A binder for this site on a periplasmic or secreted lipoprotein has to cover two kinds of surface at once: a helix bearing both acidic and basic side chains, and neighboring strands that mix nonpolar side chains with exposed backbone. Any polar group it covers needs a partner to replace the water lost. All structures here are computer models, and all binding outcomes are predictions drawn from them.

Target: MPKLKVLSGVDLIKLFEDFGFSVISQKGSHIKILRLHQGERQVLVFPNHKEIDKGTLKAIYRQATKYIPESELKGQFYYE

Starting nanobody, the first lead: QVQLQESGGGLVQAGGSLRLSCKASGISSNRFSATWYRQAPGKERELVALINVRGESDTVDSVKGRFTISRDNVQNTVYLEMNNLKPEDTAVYYCNAKLPGTVEQYWGQGTQVTVSS

The two are predicted to dock like this:
Amino acid sequence: MPKLKVLSGVDLIKLFEDFGFSVISQKGSHIKILRLHQGERQVLVFPNHKEIDKGTLKAIYRQATKYIPESELKGQFYYE
Amino acid sequence: QVQLQESGGGLVQAGGSLRLSCKASGISSNRFSATWYRQAPGKERELVALINVRGESDTVDSVKGRFTISRDNVQNTVYLEMNNLKPEDTAVYYCNAKLPGTVEQYWGQGTQVTVSS
Repeated sequence: MPKLKVLSGVDLIKLFEDFGFSVISQKGSHIKILRLHQGERQVLVFPNHKEIDKGTLKAIYRQATKYIPESELKGQFYYE
Repeated sequence: QVQLQESGGGLVQAGGSLRLSCKASGISSNRFSATWYRQAPGKERELVALINVRGESDTVDSVKGRFTISRDNVQNTVYLEMNNLKPEDTAVYYCNAKLPGTVEQYWGQGTQVTVSS
């Protein structure tokens, strides 16, 4: 059973930057990131917490799979 | 410690060209992302062009084919080449840079571009 990693908002920034995203704003504790990909603006939003709640982290993962193939993303969020 | 200095703005006739520069000092990494924004009188600041940490770039539809963003990693300078300028492009143009792995972002003071008809 794959185990979900413990990730922070900074970890997610670094993770998503490798897929071409950039931070474009922060409103309160929430960070908005953006990439322009094949003529499409792709946006993700997540909290900038030192430890993101597991339920929240799973939701972020699901949203990100709309833009990033799950095969490339799963190892970033889960241990093997 | 990171400071951004925009230059290259000015008054230009419609159909003309300008090249904006954004010199970043205090950056030790060649993996920063940059965005050009503009703000016209009475309008909200809007994104114009982006270059990501991987060096991939794009522009919004309203300026596609006319504006090009690029980066010189040796000089730590970001450029916005603006061609076929229209009066609607009149605005203050701002450079924004973001260091990898942080929420830290830096803004320049802005440079005025005025396109006369």

Numbering runs sequentially along each chain, not by an antibody scheme. Target residues are labeled as such, and all others are the nanobody's.

## Mutant 1: R54L/P100R

In CDR2, R54 hydrogen-bonds to the backbone of target D18 and packs against target F19. In CDR3, P100 grazes target E17. Predicted binding after R54L/P100R is better than that of the starting design, and both edits carry forward. L54 makes only light contact, while R100 forms a salt bridge with target D18. The positive charge may be better placed on CDR3, though neither edit is tested alone.

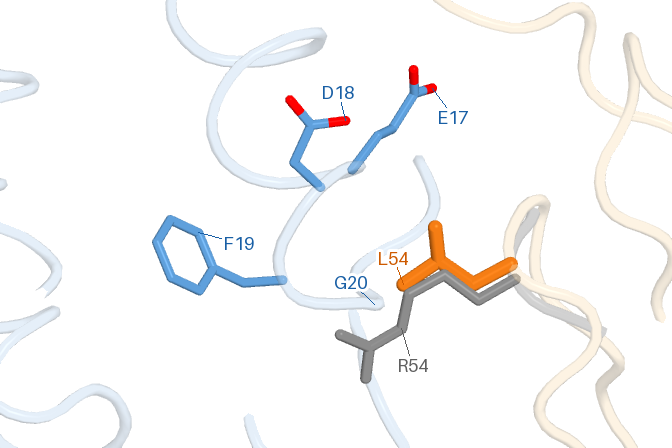
R54L beside target E17, D18, F19 and G20, with the old side chain gray, the new one orange and target residues blue. Dashes in these pictures mark polar contacts in a single prediction; a bond that most other predictions lack is treated as absent in the text.

## Mutant 2: D58L/T102S

D58 in CDR2 rests on target L36 and hydrogen-bonds to the backbone of target G39, while T102 brushes target I13 and V23. With D58L/T102S, modeled binding improves, making this the current lead. L58 spreads across target L34, L36 and R41, and S102 stays peripheral. L50 gains contact with target S22 and T59 a backbone hydrogen bond to target R41, as S33 and K98 lose their hydrogen bonds. Broader CDR2 contact may help in this background.

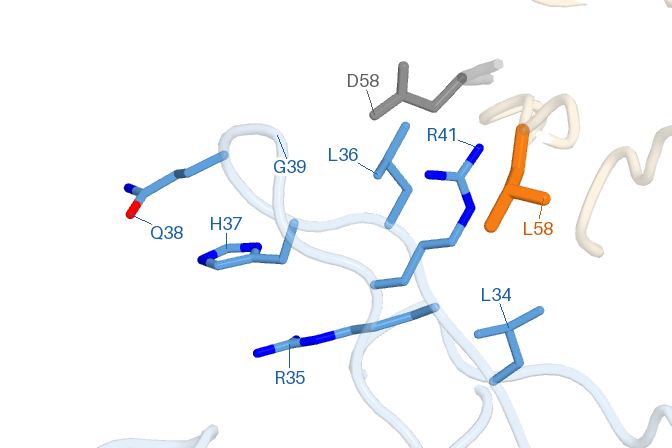
D58L with target L34, L36, G39 and R41.

## Mutant 3: N52L/S102I

N52 in CDR2 lies against target G20 and hydrogen-bonds to its backbone; S102 hardly reaches the target. Introducing N52L/S102I sharply lowers predicted affinity, so the lead stands. The model finds no reliable pose. Leucine cannot replace the amide's hydrogen bond, a plausible cause, though the bulkier I102 could also contribute.

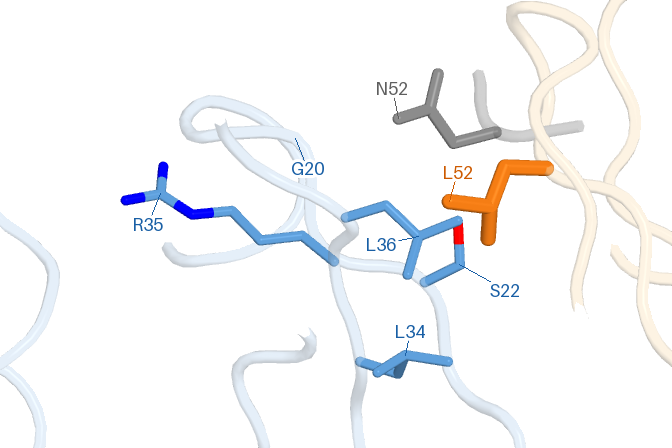
N52L near target G20, S22 and L34.

## Mutant 4: L58A/R100Q

L58 covers target L34, L36 and R41, and R100 pairs with target D18. Computed binding after L58A/R100Q is on par with that of the current lead, which is retained. A58 touches only target L36, Q100 loses the salt bridge, and the contacts of L50, L54 and T59 disappear. The contacts do not explain this tolerance, but it suggests that neither L58 nor R100 is essential.

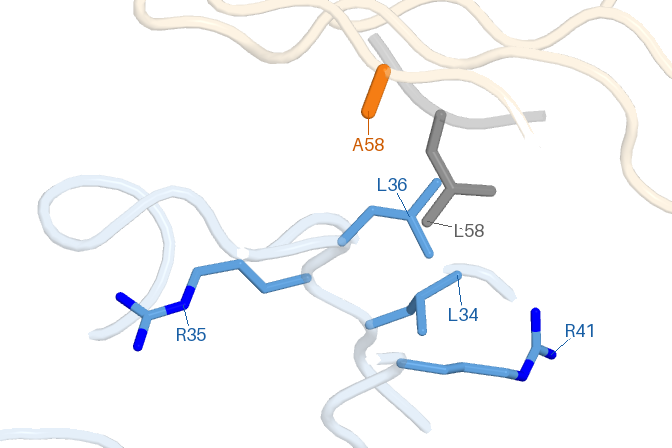
L58A with target L34, L36 and R41.

## Mutant 5: V53I/L58D

V53 in CDR2 skims target E17, and L58 has its broad strand contact. With V53I/L58D, predicted binding gets worse, and neither edit is kept. I53 packs against target E17. D58 keeps target L36 and bonds to the backbone of target G39, but gives up target L34 and R41. That lost packing may outweigh the gains here.

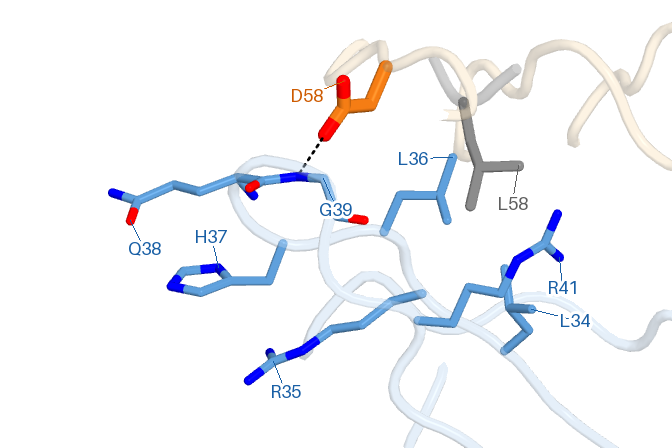
L58D with target L34, L36, G39 and R41.

## Mutant 6: S29G/E56Q

S29 in CDR1 has no stable target contact, and E56 in CDR2 just reaches target G20. Introducing S29G/E56Q raises predicted affinity, and the mutant becomes the current lead. Contacts are unchanged and offer no explanation. Removing a negative charge near an acidic patch, or altering loop flexibility, might be responsible.

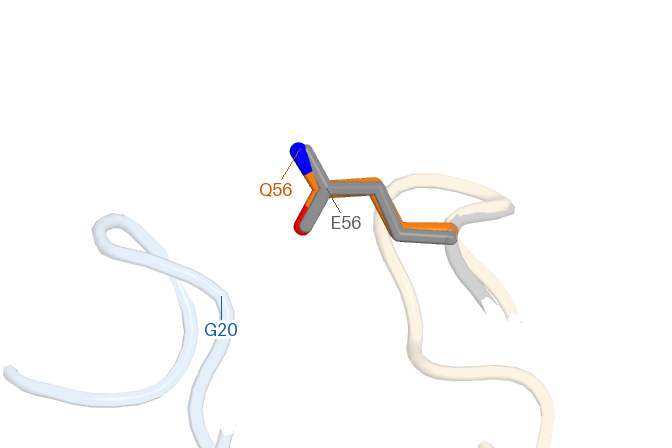
E56Q beside target G20.

## Mutant 7: A34V/L58D

A34 in CDR1 makes no lasting target contact, while L58 sits on target L34 and L36. Modeled binding after A34V/L58D is worse than that of the current lead, and the pair is dropped. V34 adds no contact. D58 bonds to the backbone of target Q38 and G39 but leaves target L34, and L50, L54 and T59 lose contacts. The new bonds apparently fail to compensate.

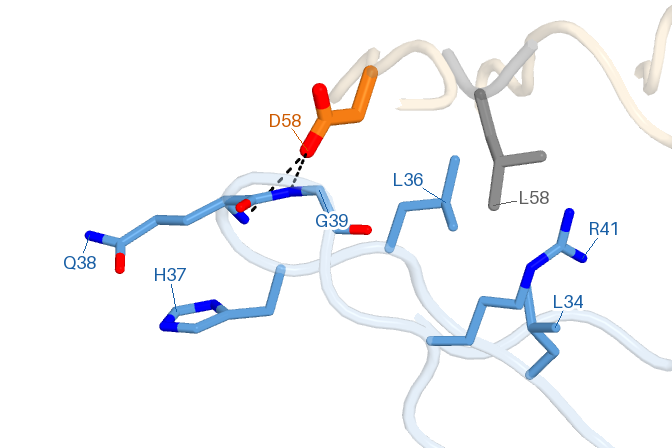
L58D with target L34, L36, Q38 and G39.

## Mutant 8: L50A/V103Y

L50 in CDR2 leans on target S22, and V103 in CDR3 on target I31. With L50A/V103Y, predicted binding gets far worse, leaving the lead in place. No dependable pose emerges. Alanine may leave a gap, tyrosine may crowd the strand, or both.

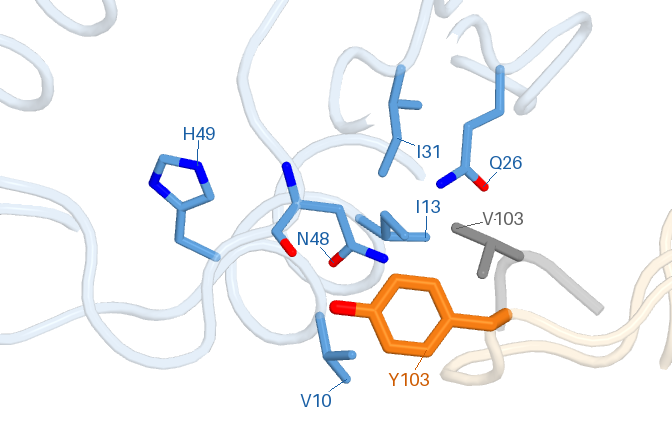
V103Y laid onto the earlier design's pose, near target I13, Q26, I31 and N48.

## Mutant 9: S57G/L58D

S57 in CDR2 grazes target L36, and L58 packs against target L34 and L36. Introducing S57G/L58D decreases computed affinity, so neither edit advances. G57 has no steady contact, D58 retains only target L36, and L54 and T59 lose their contacts. Three weaker mutants now share L58D, suggesting that it is costly in these backgrounds.

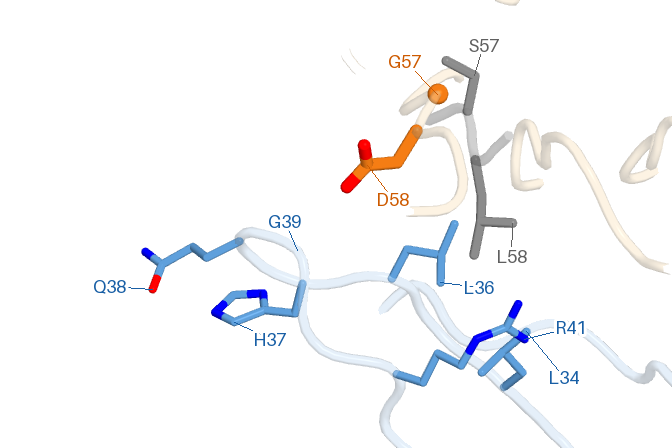
S57G/L58D near target L34, L36 and R41.

## Mutant 10: N52L/V103I

N52 holds the backbone of target G20, and V103 contacts target I31. Predicted binding after N52L/V103I is far worse than that of the current lead, which stays. L52 moves to target S22, and I103 touches target Q26, I31 and N48. S33, Q56 and K98 gain hydrogen bonds to target backbone, while L50, L58 and T59 lose contacts. The rearrangement suggests that N52 helps set the binder's position, and that new bonds elsewhere do not substitute.

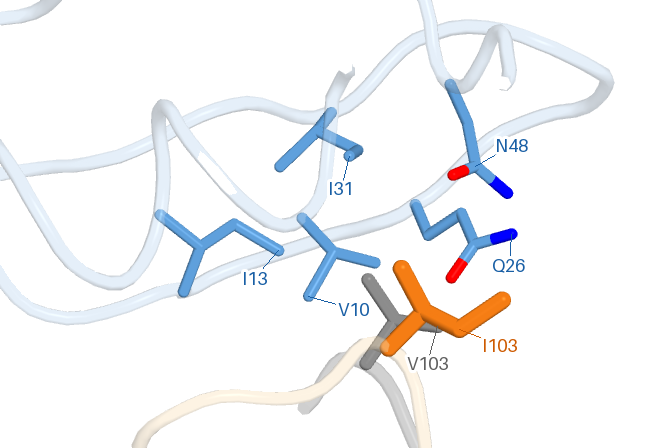
V103I with target Q26, I31 and N48.

## Mutant 11: N52T/V103F

The same residues change again: N52 at target G20 and V103 at target I31. With N52T/V103F, modeled binding falls steeply, and both edits are discarded. The pose is too uncertain to interpret. Threonine may be too short to reproduce the hydrogen bond, and phenylalanine too large for the valine's place.

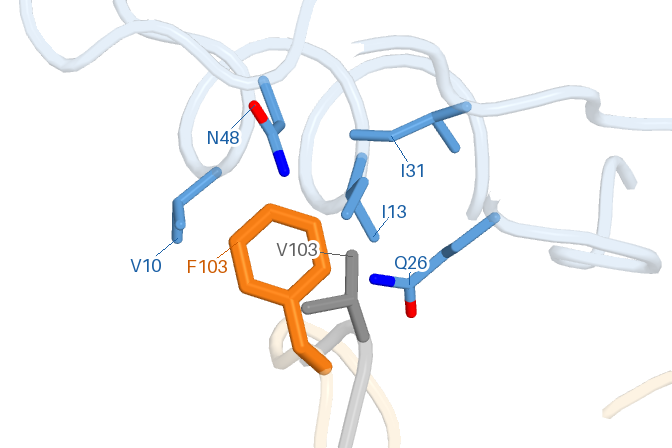
V103F near target I13, Q26, I31 and N48.

## Mutant 12: L58D/K98V

L58 rests on target L34 and L36. K98 in CDR3 packs against target V23 and hydrogen-bonds to its backbone. Introducing L58D/K98V increases predicted affinity, giving a new lead with both edits. D58 touches only target L36, V98 lightly meets target V23, and Q105 gains a hydrogen bond to the backbone of target I24. Given the earlier L58D results, K98V is the likelier contributor, although it is not isolated. Removing a long, charged side chain may let CDR3 settle against the strand.

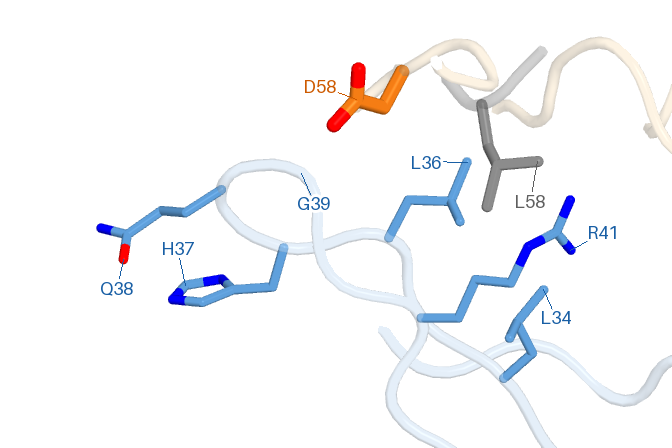
L58D with target L34, L36, G39 and R41.

## Mutant 13: S33Y/V103E

S33 in CDR1 brushes target S22, and V103 packs against target Q26 and I31. Computed binding after S33Y/V103E is far worse than that of the current lead, so both are set aside. Y33 hydrogen-bonds to target E17 and covers target S22 and V23, while E103 lies against target I13, Q26 and I31. N52 shifts from target G20 to target F21 and S22, and the R100 salt bridge breaks. The ring may displace the binder, and a carboxylate probably suits the isoleucines poorly.

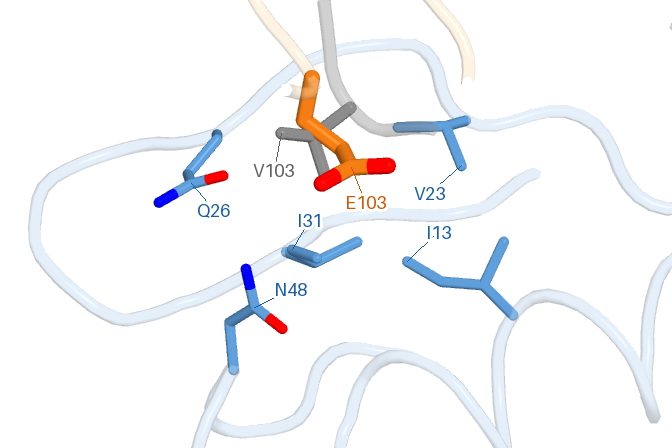
V103E with target I13, Q26 and I31.

## Mutant 14: L50F/L99M

L50 contacts target S22, and L99 in CDR3 skims target E17. With L50F/L99M, predicted binding gets much worse, and the lead is unchanged. F50 packs against target L34, and M99 remains marginal. V98 moves closer to target V23, but V53 leaves target E17 and R100 loses target D18. The larger ring may tip the binder away from the helix.

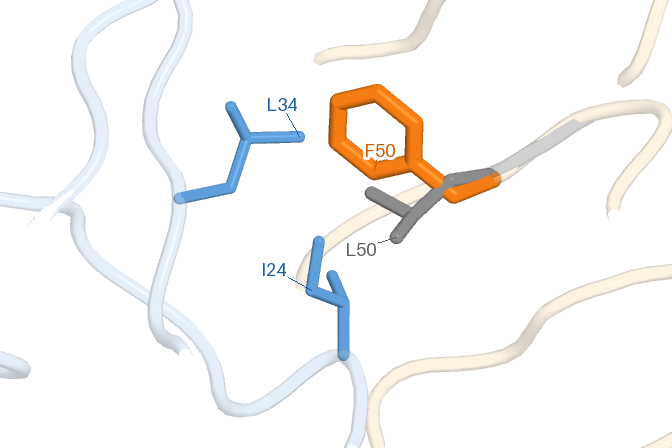
L50F near target I24 and L34, with the old binder laid onto the new pose.

## Mutant 15: N30R/S57G/D58N

N30 in CDR1 and S57 have no steady target contacts, while D58 rests on target L36. Introducing N30R/S57G/D58N raises modeled affinity, and all three edits carry forward. R30 and G57 also lack steady contacts, but N58 adds a hydrogen bond to the backbone of target L36. An amide can donate a hydrogen bond where a carboxylate cannot, which may explain the gain, although the other edits could share the credit.

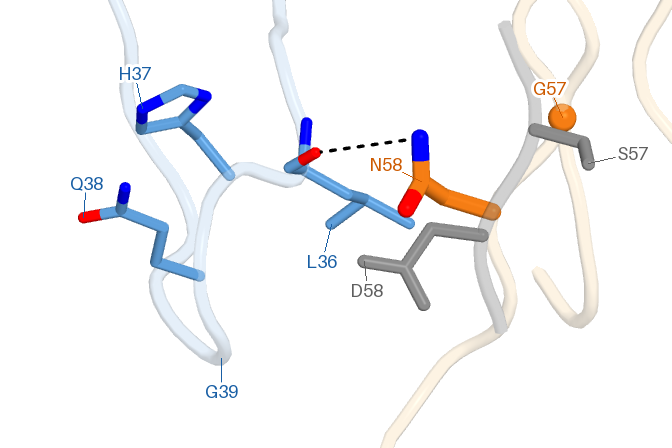
S57G/D58N near target L36, H37, Q38 and G39.

## Mutant 16: S33E/L54N/R100K

S33 grazes target S22, and L54 packs against target D18. R100 forms a salt bridge with target D18 while lying against the like-charged target K14. Predicted binding after S33E/L54N/R100K is far worse than that of the current lead, and none is kept. No trustworthy pose is found. Since glutamine was tolerated at position 100, a likelier problem is E33 approaching target E17, though this remains an inference.

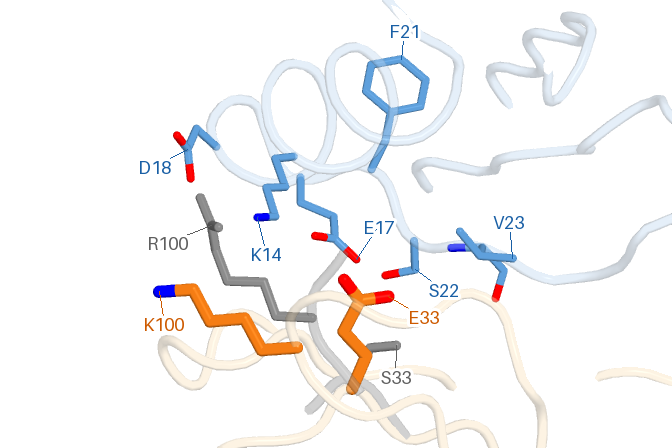
S33E/R100K laid onto the earlier design's pose, near target K14, E17, D18 and S22.

## Mutant 17: V53I/S102G

V53 packs against target E17, and S102 lightly touches target I13 and V23. With V53I/S102G, predicted binding stays about where it was, so the lead is retained. Both new residues keep the old contacts, suggesting that these positions tolerate small changes in size.

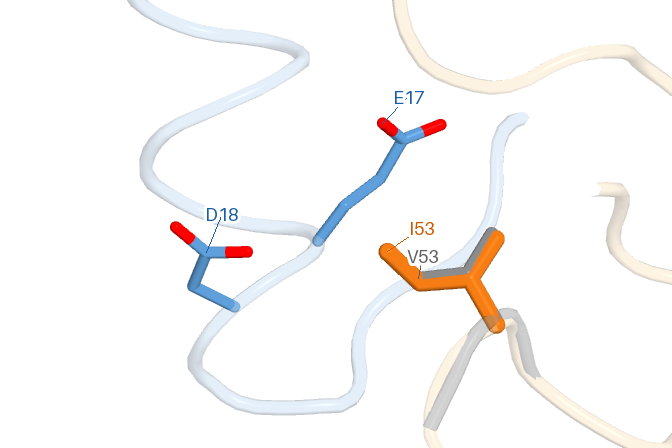
V53I beside target E17 and D18.

## What the predictions favor

Mutant 15 is the best design overall. It carries S29G/N30R/R54L/E56Q/S57G/D58N/K98V/P100R/T102S and is predicted, with a confidently modeled interface, to bind far better than the start.

Final sequence: QVQLQESGGGLVQAGGSLRLSCKASGISGRRFSATWYRQAPGKERELVALINVLGQGNTVDSVKGRFTISRDNVQNTVYLEMNNLKPEDTAVYYCNAVLRGSVEQYWGQGTQVTVSS

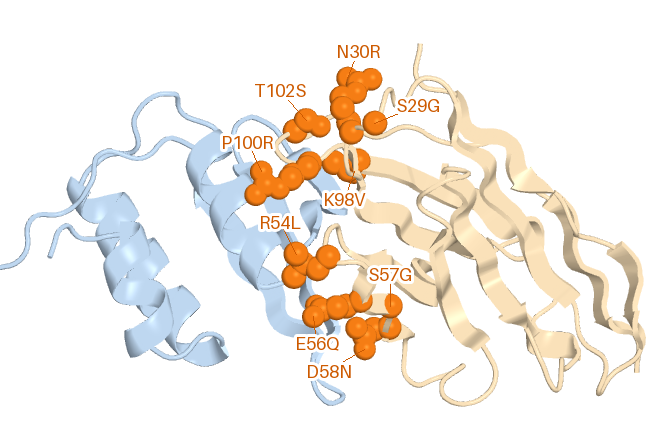
The final complex, with the target pale blue, the binder pale orange and side chains that differ from the start as orange spheres.

The predictions favor hydrogen bonds to exposed target backbone: N52 to target G20, N58 to target L36 and Q105 to target I24. Modest aliphatic side chains supply the packing, with L50 on target L34, V98 on target V23 and V103 on target Q26 and I31. Along the helix, V53 and the G101 backbone meet target E17, while L54 and R100 meet target D18. The salt bridge there appears useful but dispensable.

Position 58 is flexible and depends on its background, so judge it together with position 98. Keep asparagine at 52, serine at 33, leucine at 50 and valine at 103. Avoid aromatic rings at 33, 50 and 103, and acids at 33 and 103. Every mutant altering one of these four positions is predicted to bind far worse, though each also carries other edits, so individual blame remains uncertain.